# Changing a nanobody against 3-hydroxyacyl-CoA dehydrogenase

Our target was a 3-hydroxyacyl-CoA dehydrogenase from Bacteroidota.

Target sequence: MNIAAKGQPNQIEELRALISNHPILPFKINEIDSYDIIFDLDFDDTPEQIQHYIDLKGKLIVVGAVKVQLEEILAEVGTMPSSTIIGMNALPTFINRSLMECCALNEYDVAIANEKLKAIGIETRFVASRVGLVTPRIVCMIINEAYFTVQEGTASREDIDLGMKLGTAYPKGPFEWSQEIGLEHVYETLEALYQDTKDERYKICPLLKTEYLKGFISPAP

Starting nanobody, numbered sequentially along the chain: QVQLVESGGGLVQAGGTLKLSCAASGSIRYFRYMAWYRQAPGKQRELVASISRFGSTDYADSVKGRFTISKDNAENTLYLRMNSLKPEDTAVYYCKAARYGDGERLDYWGQGTQVTVSS

Predicted starting complex, target first:
């Protein structure tokens, strides 16, 4: 079984740790027909990659689909894929977990994906195919609330992280987790949730937005 | 490889209006960030306005209320509508876009379009 992956180095490292008993090939487009399972872990940032997968046959393609809805991407293509394509929570920190959060178009894809992923040691949980899935939606909202708490002057970042870890047994404080996910992924997940729902509950803290934008300020050439 | 081409610059009298366009050679729908920068002679390039992938905008204080950034995903074009132009807006205006590819951020710049505002 030939398994290939593409994504950010930290995402690839997490996947290798998760399925350490199976070699993971670097993804190469000119070898795409040789792969049985393809992990596109940064698909959320490059969804046009769907064009490489739509006509493949007999493969399992697992794509990061937190910021995009798989159905919307496929509707824009206009045809159903010839292989099984499923979504996953591939945000950094969420890949090397005992349970992979996934979504699928239909029950046949769920059954195929479960069989193939279990064969390589991955346990899955399928949720509805919605922007944000479940875990990234909730974690990003907790991070957003932590930013509001700092902006309002209630506590420092350090005190909030400490309080969340010690007071609630959270595995990571919200600011340290935001750093490990990448602030750009947190911001873009929240923005995608707002666009998908038009619900004001996903209003992004101005401080969080400002920090996100600073990441694009380039030095003068 | 995406190419960005600016147009719409020129000479205009103070108080006038210009609309800049930045045409991309490929899809802009999933670019993480697009922006207009400007550089006056002898000065550093500065951010004028930005728009996120999902449409959230930001503006430099010097242009708030006068300039409007927008994009058209169907036409793969970024716009800057500039109203109430002042001589201090005179600069070369550059289009910037940023996206991810193969786990890295890729930045693209246009070659610039001159805007000159006469008093």
């Amino acid at each position: 079984m030939n398994i290939a992956a593409k994504g950010q180095p930290n995402q690839i490292e997490e996947l290798r740790a998760l399925i350490s008993n199976h070699p993971i090939l670097p993804f190469k487009i000119n070898e795409i027909d040789s792969y049985d399972i393809i992990f596109d872990l940064d698909f959320d940032d490059t969804p046009e990659q769907i064009q490489h997968y739509i006509d493949l046959k007999g493969k399992l393609i697992v794509v990061g689909a937190v910021k995009v809805q798989l159905e919307e991407i496929l509707a824009e293509v206009g045809t159903m894929p010839s292989s099984t394509i499923i979504g996953m929570n591939a945000l950094p920190t969420f890949i090397n977990r005992s349970l992979m959060e996934c979504c699928a178009l239909n029950e046949y894809d769920v059954a195929i994906a479960n069989e193939k992923l279990k064969a390589i040691g991955i346990e899955t949980r399928f949720v509805a195919s919605r922007v944000g899935l479940v875990t990234p939606r909730i974690v990003c909202m907790i991070i957003n609330e932590a930013y509001f708490t700092v902006q309002e002057g209630t506590a420092s970042r350090e005190d909030i992280d400490l309080g969340m870890k010690l007071g609630t047994a959270y595995p990571k404080g919200p600011f340290e987790w935001s750093q490990e996910i990448g602030l750009e992924h947190v911001y873009e997940t929240l923005e995608a949730l707002y666009q998908d729902t038009k619900d004001e509950r996903y209003k992004i803290c101005p401080l969080l937005k400002t920090e996100y934008l600073k990441g694009f300020i380039s030095p003068a050439p | 490889q995406v190419q960005l081409v600016e147009s719409g610059g020129g000479l205009v009298q103070a108080g006038g209006t210009l609309k800049l366009s930045c045409a991309a050679s490929g899809s802009i729908r999933y670019f993480r960030y697009m922006a207009w920068y400007r550089q006056a002679p002898g000065k550093q390039r500065e951010l004028v306005a930005s728009i996120s992938r999902f449409g959230s905008t930001d503006y430099a204080d010097s242009v708030k209320g006068r300039f409007t950034i927008s994009k058209d995903n169907a036409e793969n074009t970024l716009y800057l509508r500039m109203n109430s132009l002042k001589p201090e807006d005179t600069a070369v205006y550059y289009c910037k876009a940023a996206r991810y590819g193969d786990g890295e951020r890729l930045d693209y710049w246009g070659q610039g379009t001159q805007v000159t505002v006469s008093s």

Nothing was measured in the lab: every structure and outcome here is a computed prediction.

## Step 1: Y33M

We began with Y33M in the binder's CDR1, and the modelled interface improved. Tyrosine had rested against target F216; methionine reached Y212 as well, perhaps because its flexible side chain fitted between the rings. Binder A35 and K96 also settled against F216, although binder R32 and Y37 lost their contacts there. This became the template, the best design so far and the basis for further changes.

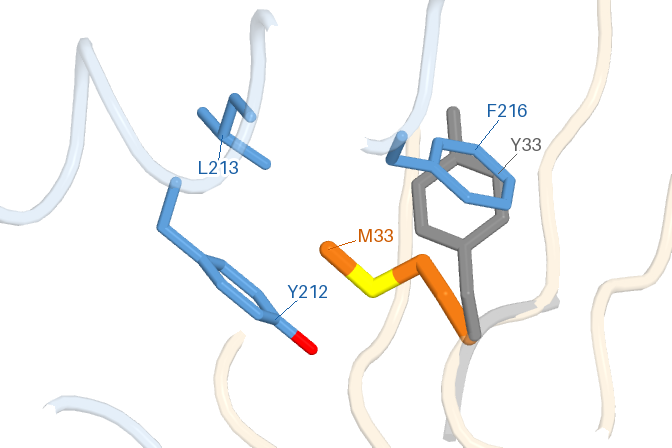
Binder change Y33M beside target Y212, L213 and F216, with the old side chain gray, the new one orange and target residues blue. Here and below, any dashes link polar atoms that lie close in one sampled model; the text follows the consensus of the predictions, so the two can differ.

## Step 2: F54M

F54M, in CDR2, performed about the same in silico. Methionine lay against target E191, A192 and Q195 as phenylalanine had, though without the backbone hydrogen bond to Q195. The aromatic ring seemed dispensable. We kept the template.

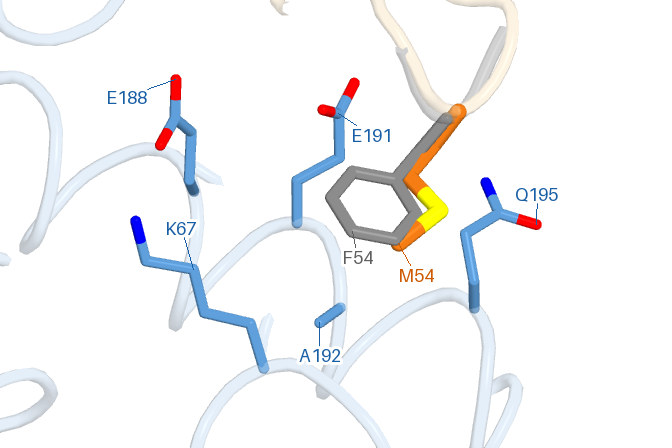
Binder change F54M near target E191, A192 and Q195.

## Step 3: F54G

With F54G, the modelled interface improved. Glycine gave up the side-chain packing, but its backbone kept the hydrogen bond to target Q195 and added one to E191, while binder S56 lost its backbone bond to E191. Binder R32 also reached target Y212. Removing the bulk may have let the loop fit the helix better. G54 joined the template.

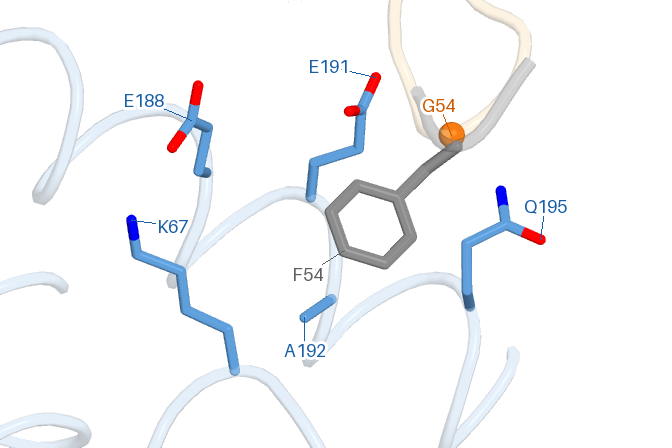
Binder change F54G near target E191, A192 and Q195.

## Step 4: R32A and Y100R

Together, R32A in CDR1 and Y100R in CDR3 outperformed the template in silico. Binder R32 had formed salt bridges with target D45 and E188; alanine retained only the backbone hydrogen bond to Y212. Position 100 gave up target Q8, stayed against D45, and now packed against E184 and paired with E188.

In effect, a different loop now supplied the arginine for this acidic patch, still close to the like charge of target K67. We could not separate the contributions, and both changes went forward.

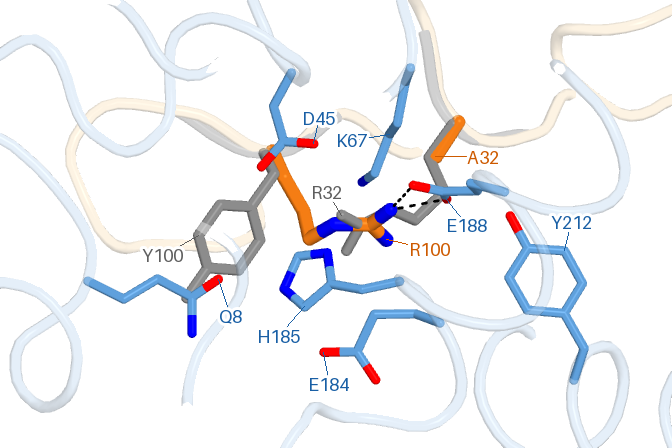
Binder changes R32A and Y100R near target D45, K67, E184, E188 and Y212.

## Step 5: R29Y and Y30I

The CDR1 pair R29Y and Y30I underperformed by a wide margin in silico. Binder R29 had made salt bridges with target E72 and E76, whereas tyrosine only brushed P47 and V68. Binder Y30 had lain against target P47 and E48; isoleucine just grazed E48. New CDR3 salt bridges apparently could not make up for the lost charge pairing and ring packing. Neither change was kept.

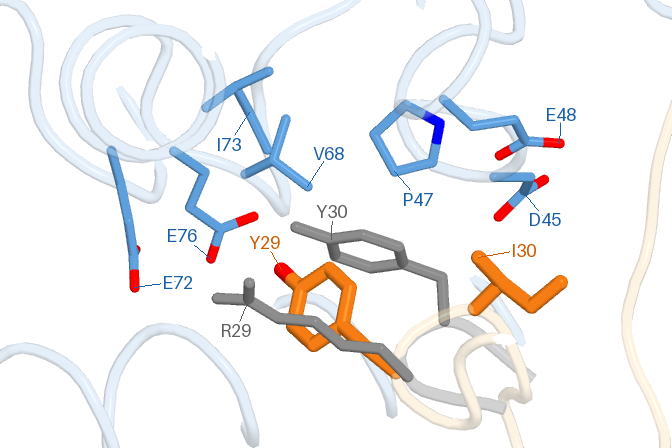
Binder changes R29Y and Y30I near target P47, E48, E72 and E76.

## Step 6: Y30M and R53F

When Y30M was combined with R53F in CDR2, the modelled interface deteriorated sharply. No reliable pose emerged, so there were no new contacts to read. We had removed the ring lying on target P47 and E48 and the arginine bonded to the backbone of target D44, and either loss could have mattered. The template stood.

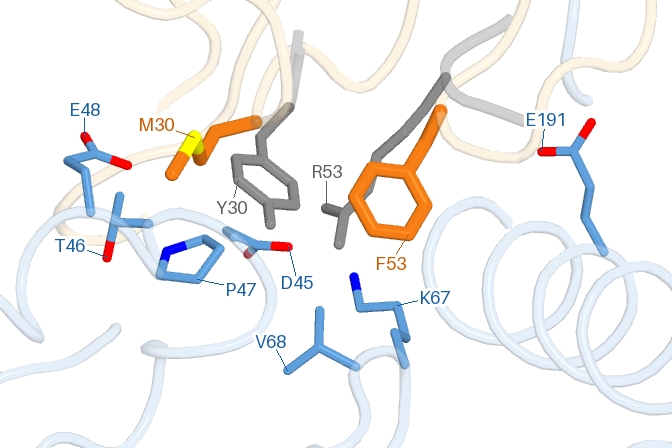
Binder changes Y30M and R53F near target D45, P47 and E48.

## Step 7: M33Y

Restoring tyrosine with M33Y badly underperformed the template in silico. Methionine had nestled against target Y212, L213 and F216. Now the pose shifted, and tyrosine met target T46 instead. The starting design had accommodated this very residue, so its fit probably depended on its surroundings. We stayed with methionine.

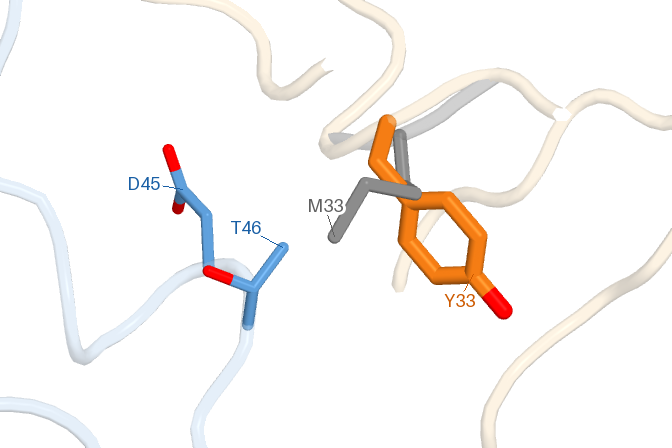
Binder change M33Y with target D45 and T46, the two designs superimposed.

## Step 8: R29K

R29K left the modelled interface about level. Lysine preserved the salt bridge to target E76 but not the one to E72, suggesting that positive charge mattered more here than arginine's particular shape. The template retained arginine.

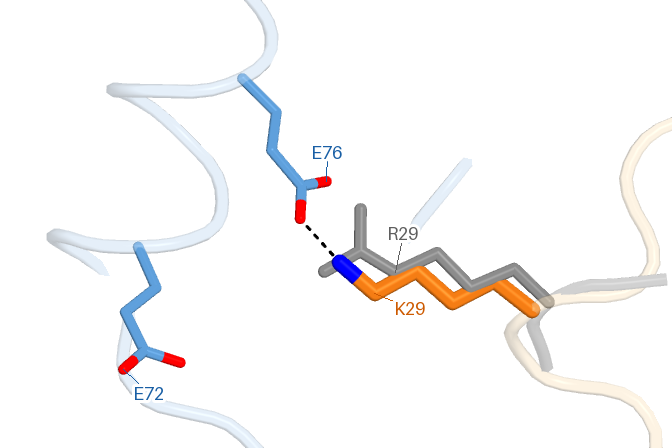
Binder change R29K beside target E72 and E76.

## Step 9: A32T, M33Y and S52T

Next came A32T, M33Y and, in CDR2, S52T, and the modelled interface deteriorated greatly. The binder adopted another pose. Its position 32 traded a backbone bond to target Y212 for packing against D45, and Y33 found no stable partner. Position 52, previously hydrogen-bonded to target E191, only skimmed D42 and T46. No single change could be blamed, and we dropped all three.

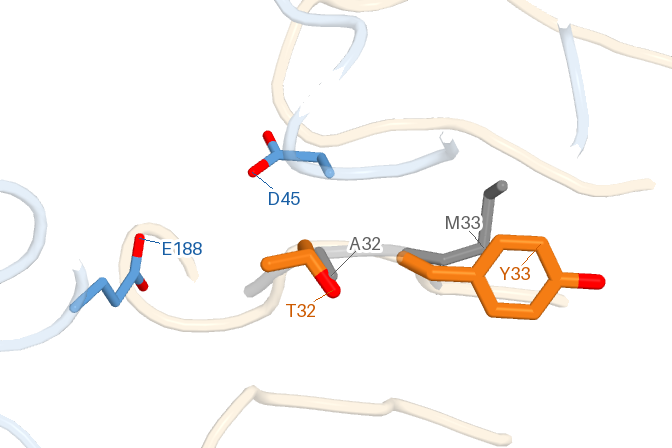
Binder changes A32T and M33Y with target D45 and E188, the two designs superimposed.

## Step 10: M33Y, S52T and A98V

M33Y and S52T, accompanied by A98V in CDR3, outperformed the template in silico. Tyrosine lost methionine's contact with target Y212 but held L213 and F216. Threonine kept serine's hydrogen bond to target E191 and added packing against Y187, as its extra methyl group might allow. Valine, like alanine, sat against target F216.

Why did tyrosine work here? Compared with the previous step, the binder had valine at 98 and alanine at 32, so the fit around F216 may have depended on these residues jointly. No variant isolated the cause. All three changes entered the template.

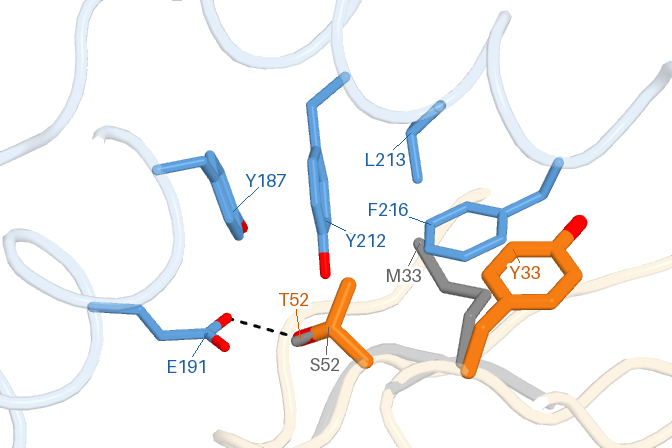
Binder changes M33Y and S52T near target Y187, E191, L213 and F216.

## Step 11: T52D, T57S and G103A

With T52D and T57S in CDR2 and G103A in CDR3, the modelled interface deteriorated severely, leaving no dependable pose. Binder T52 had bonded to target E191, which an aspartate could repel. Binder T57 and G103 had made backbone hydrogen bonds to target K209 and D42, respectively. Any of these might have been disturbed, and the set was discarded.

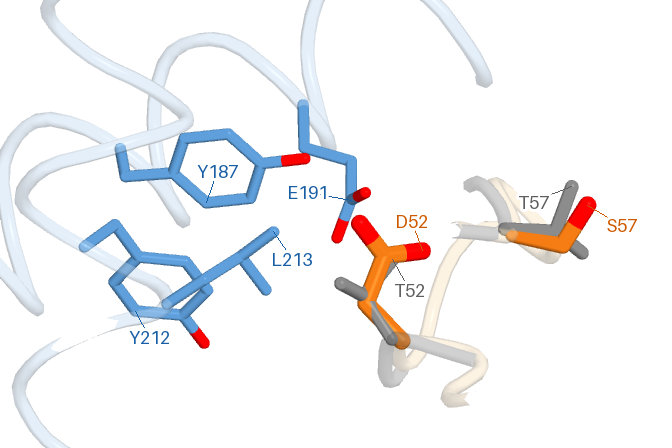
Binder changes T52D and T57S near target Y187, E191 and L213, the two designs superimposed.

## Step 12: Y30R

On its own, Y30R underperformed heavily in silico. Tyrosine had covered target P47 and hydrogen-bonded to E76; arginine ended up against F216. Binder R29 also lost target E72, and binder R53 lost D44. Acidic neighbours did not make arginine welcome, perhaps because the proline was better served by a flat ring. Y30 stayed.

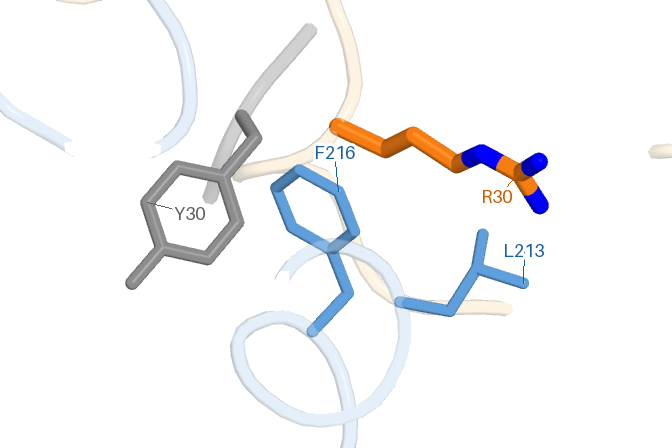
Binder change Y30R with target L213 and F216, the two designs superimposed.

## Step 13: T57D

After T57D, the modelled interface deteriorated markedly. The backbone hydrogen bond to target K209 disappeared, the pose changed, and aspartate made no lasting contact. One might have expected an acid to suit a nearby lysine, and the contacts did not explain why it failed. We kept threonine.

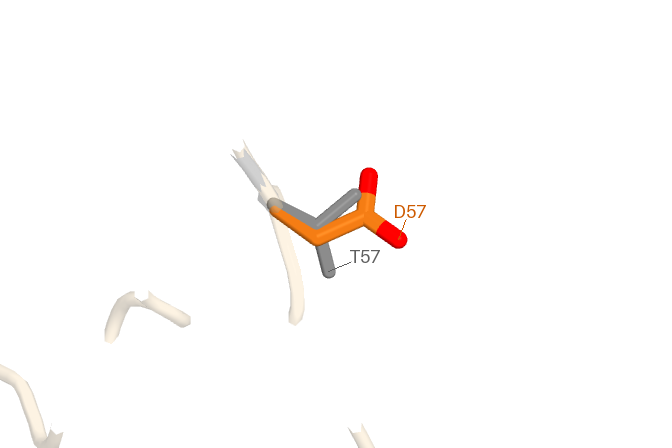
Binder change T57D, the two designs superimposed, with no target residues drawn.

## Step 14: S50Y and R105Y

S50Y in CDR2 with R105Y in CDR3 strongly underperformed in silico, and no trustworthy pose was found. Binder S50 had only grazed target L213, while binder R105 had lain against target F216 and bonded to the backbone of G215. Crowding or the loss of that bond might have been responsible. The template was unchanged.

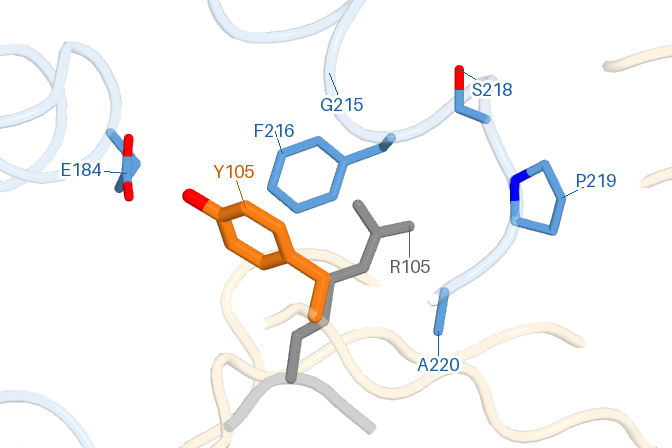
Binder change R105Y near target G215, F216 and S218, the two designs superimposed.

## Step 15: T52N, K96R and G103A

The combination of T52N, K96R and G103A underperformed substantially in silico. In a different pose, binder position 52 left target Y187 and E191 and hydrogen-bonded to D42. Binder K96 had bonded to the backbone of target F216, and G103 to D42; neither CDR3 replacement held a steady contact. Even modest changes may have upset this geometry, though we could not say which. None was carried forward.

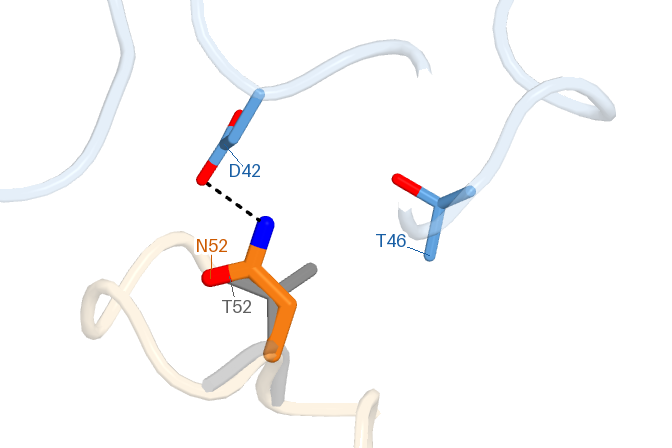
Binder change T52N with target D42 and T46, the two designs superimposed.

## The final design

The best design came from step 10. It far outperformed the start in silico, with a confidently predicted interface, and carried R32A, S52T, F54G, A98V and Y100R.

Final sequence: QVQLVESGGGLVQAGGTLKLSCAASGSIRYFAYMAWYRQAPGKQRELVASITRGGSTDYADSVKGRFTISKDNAENTLYLRMNSLKPEDTAVYYCKAVRRGDGERLDYWGQGTQVTVSS

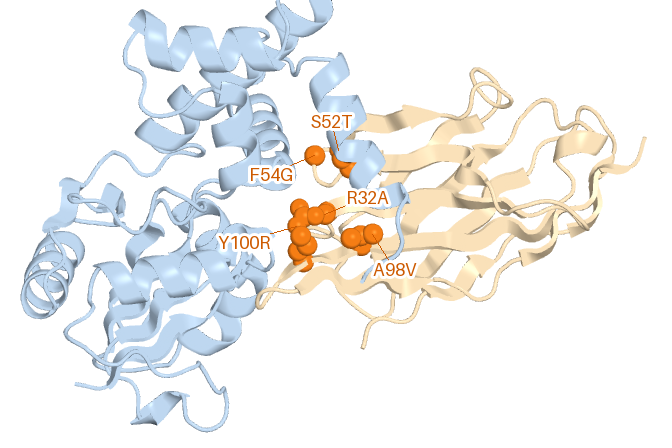
The final complex, with the target pale blue, the binder pale orange and side chains differing from the start as orange spheres.

## What this target wants

So what did the predictions favor? First, close packing around target L213 and F216, supplied by binder A32, Y33, V98 and R105, with K96 bonding to the F216 backbone. Position 33 suited methionine or tyrosine, depending on its neighbours.

Second, they favored well-placed positive charge: arginine or lysine at binder 29 for target E76, and arginine at 100, introduced alongside alanine at 32, for target E188. Binder 30 did best with tyrosine against target P47.

Third, they favored compact CDR2 residues: serine or threonine at 52 and glycine at 54 facing target E191, and threonine at 57 by target K209.

The predictions argued against arginine at binder 30, aspartate at 57, and restoring tyrosine at 33 alone. Replacing binder S50, R53, K96, G103 or R105 also looked risky, but those changes came only in groups, so their individual importance remained uncertain.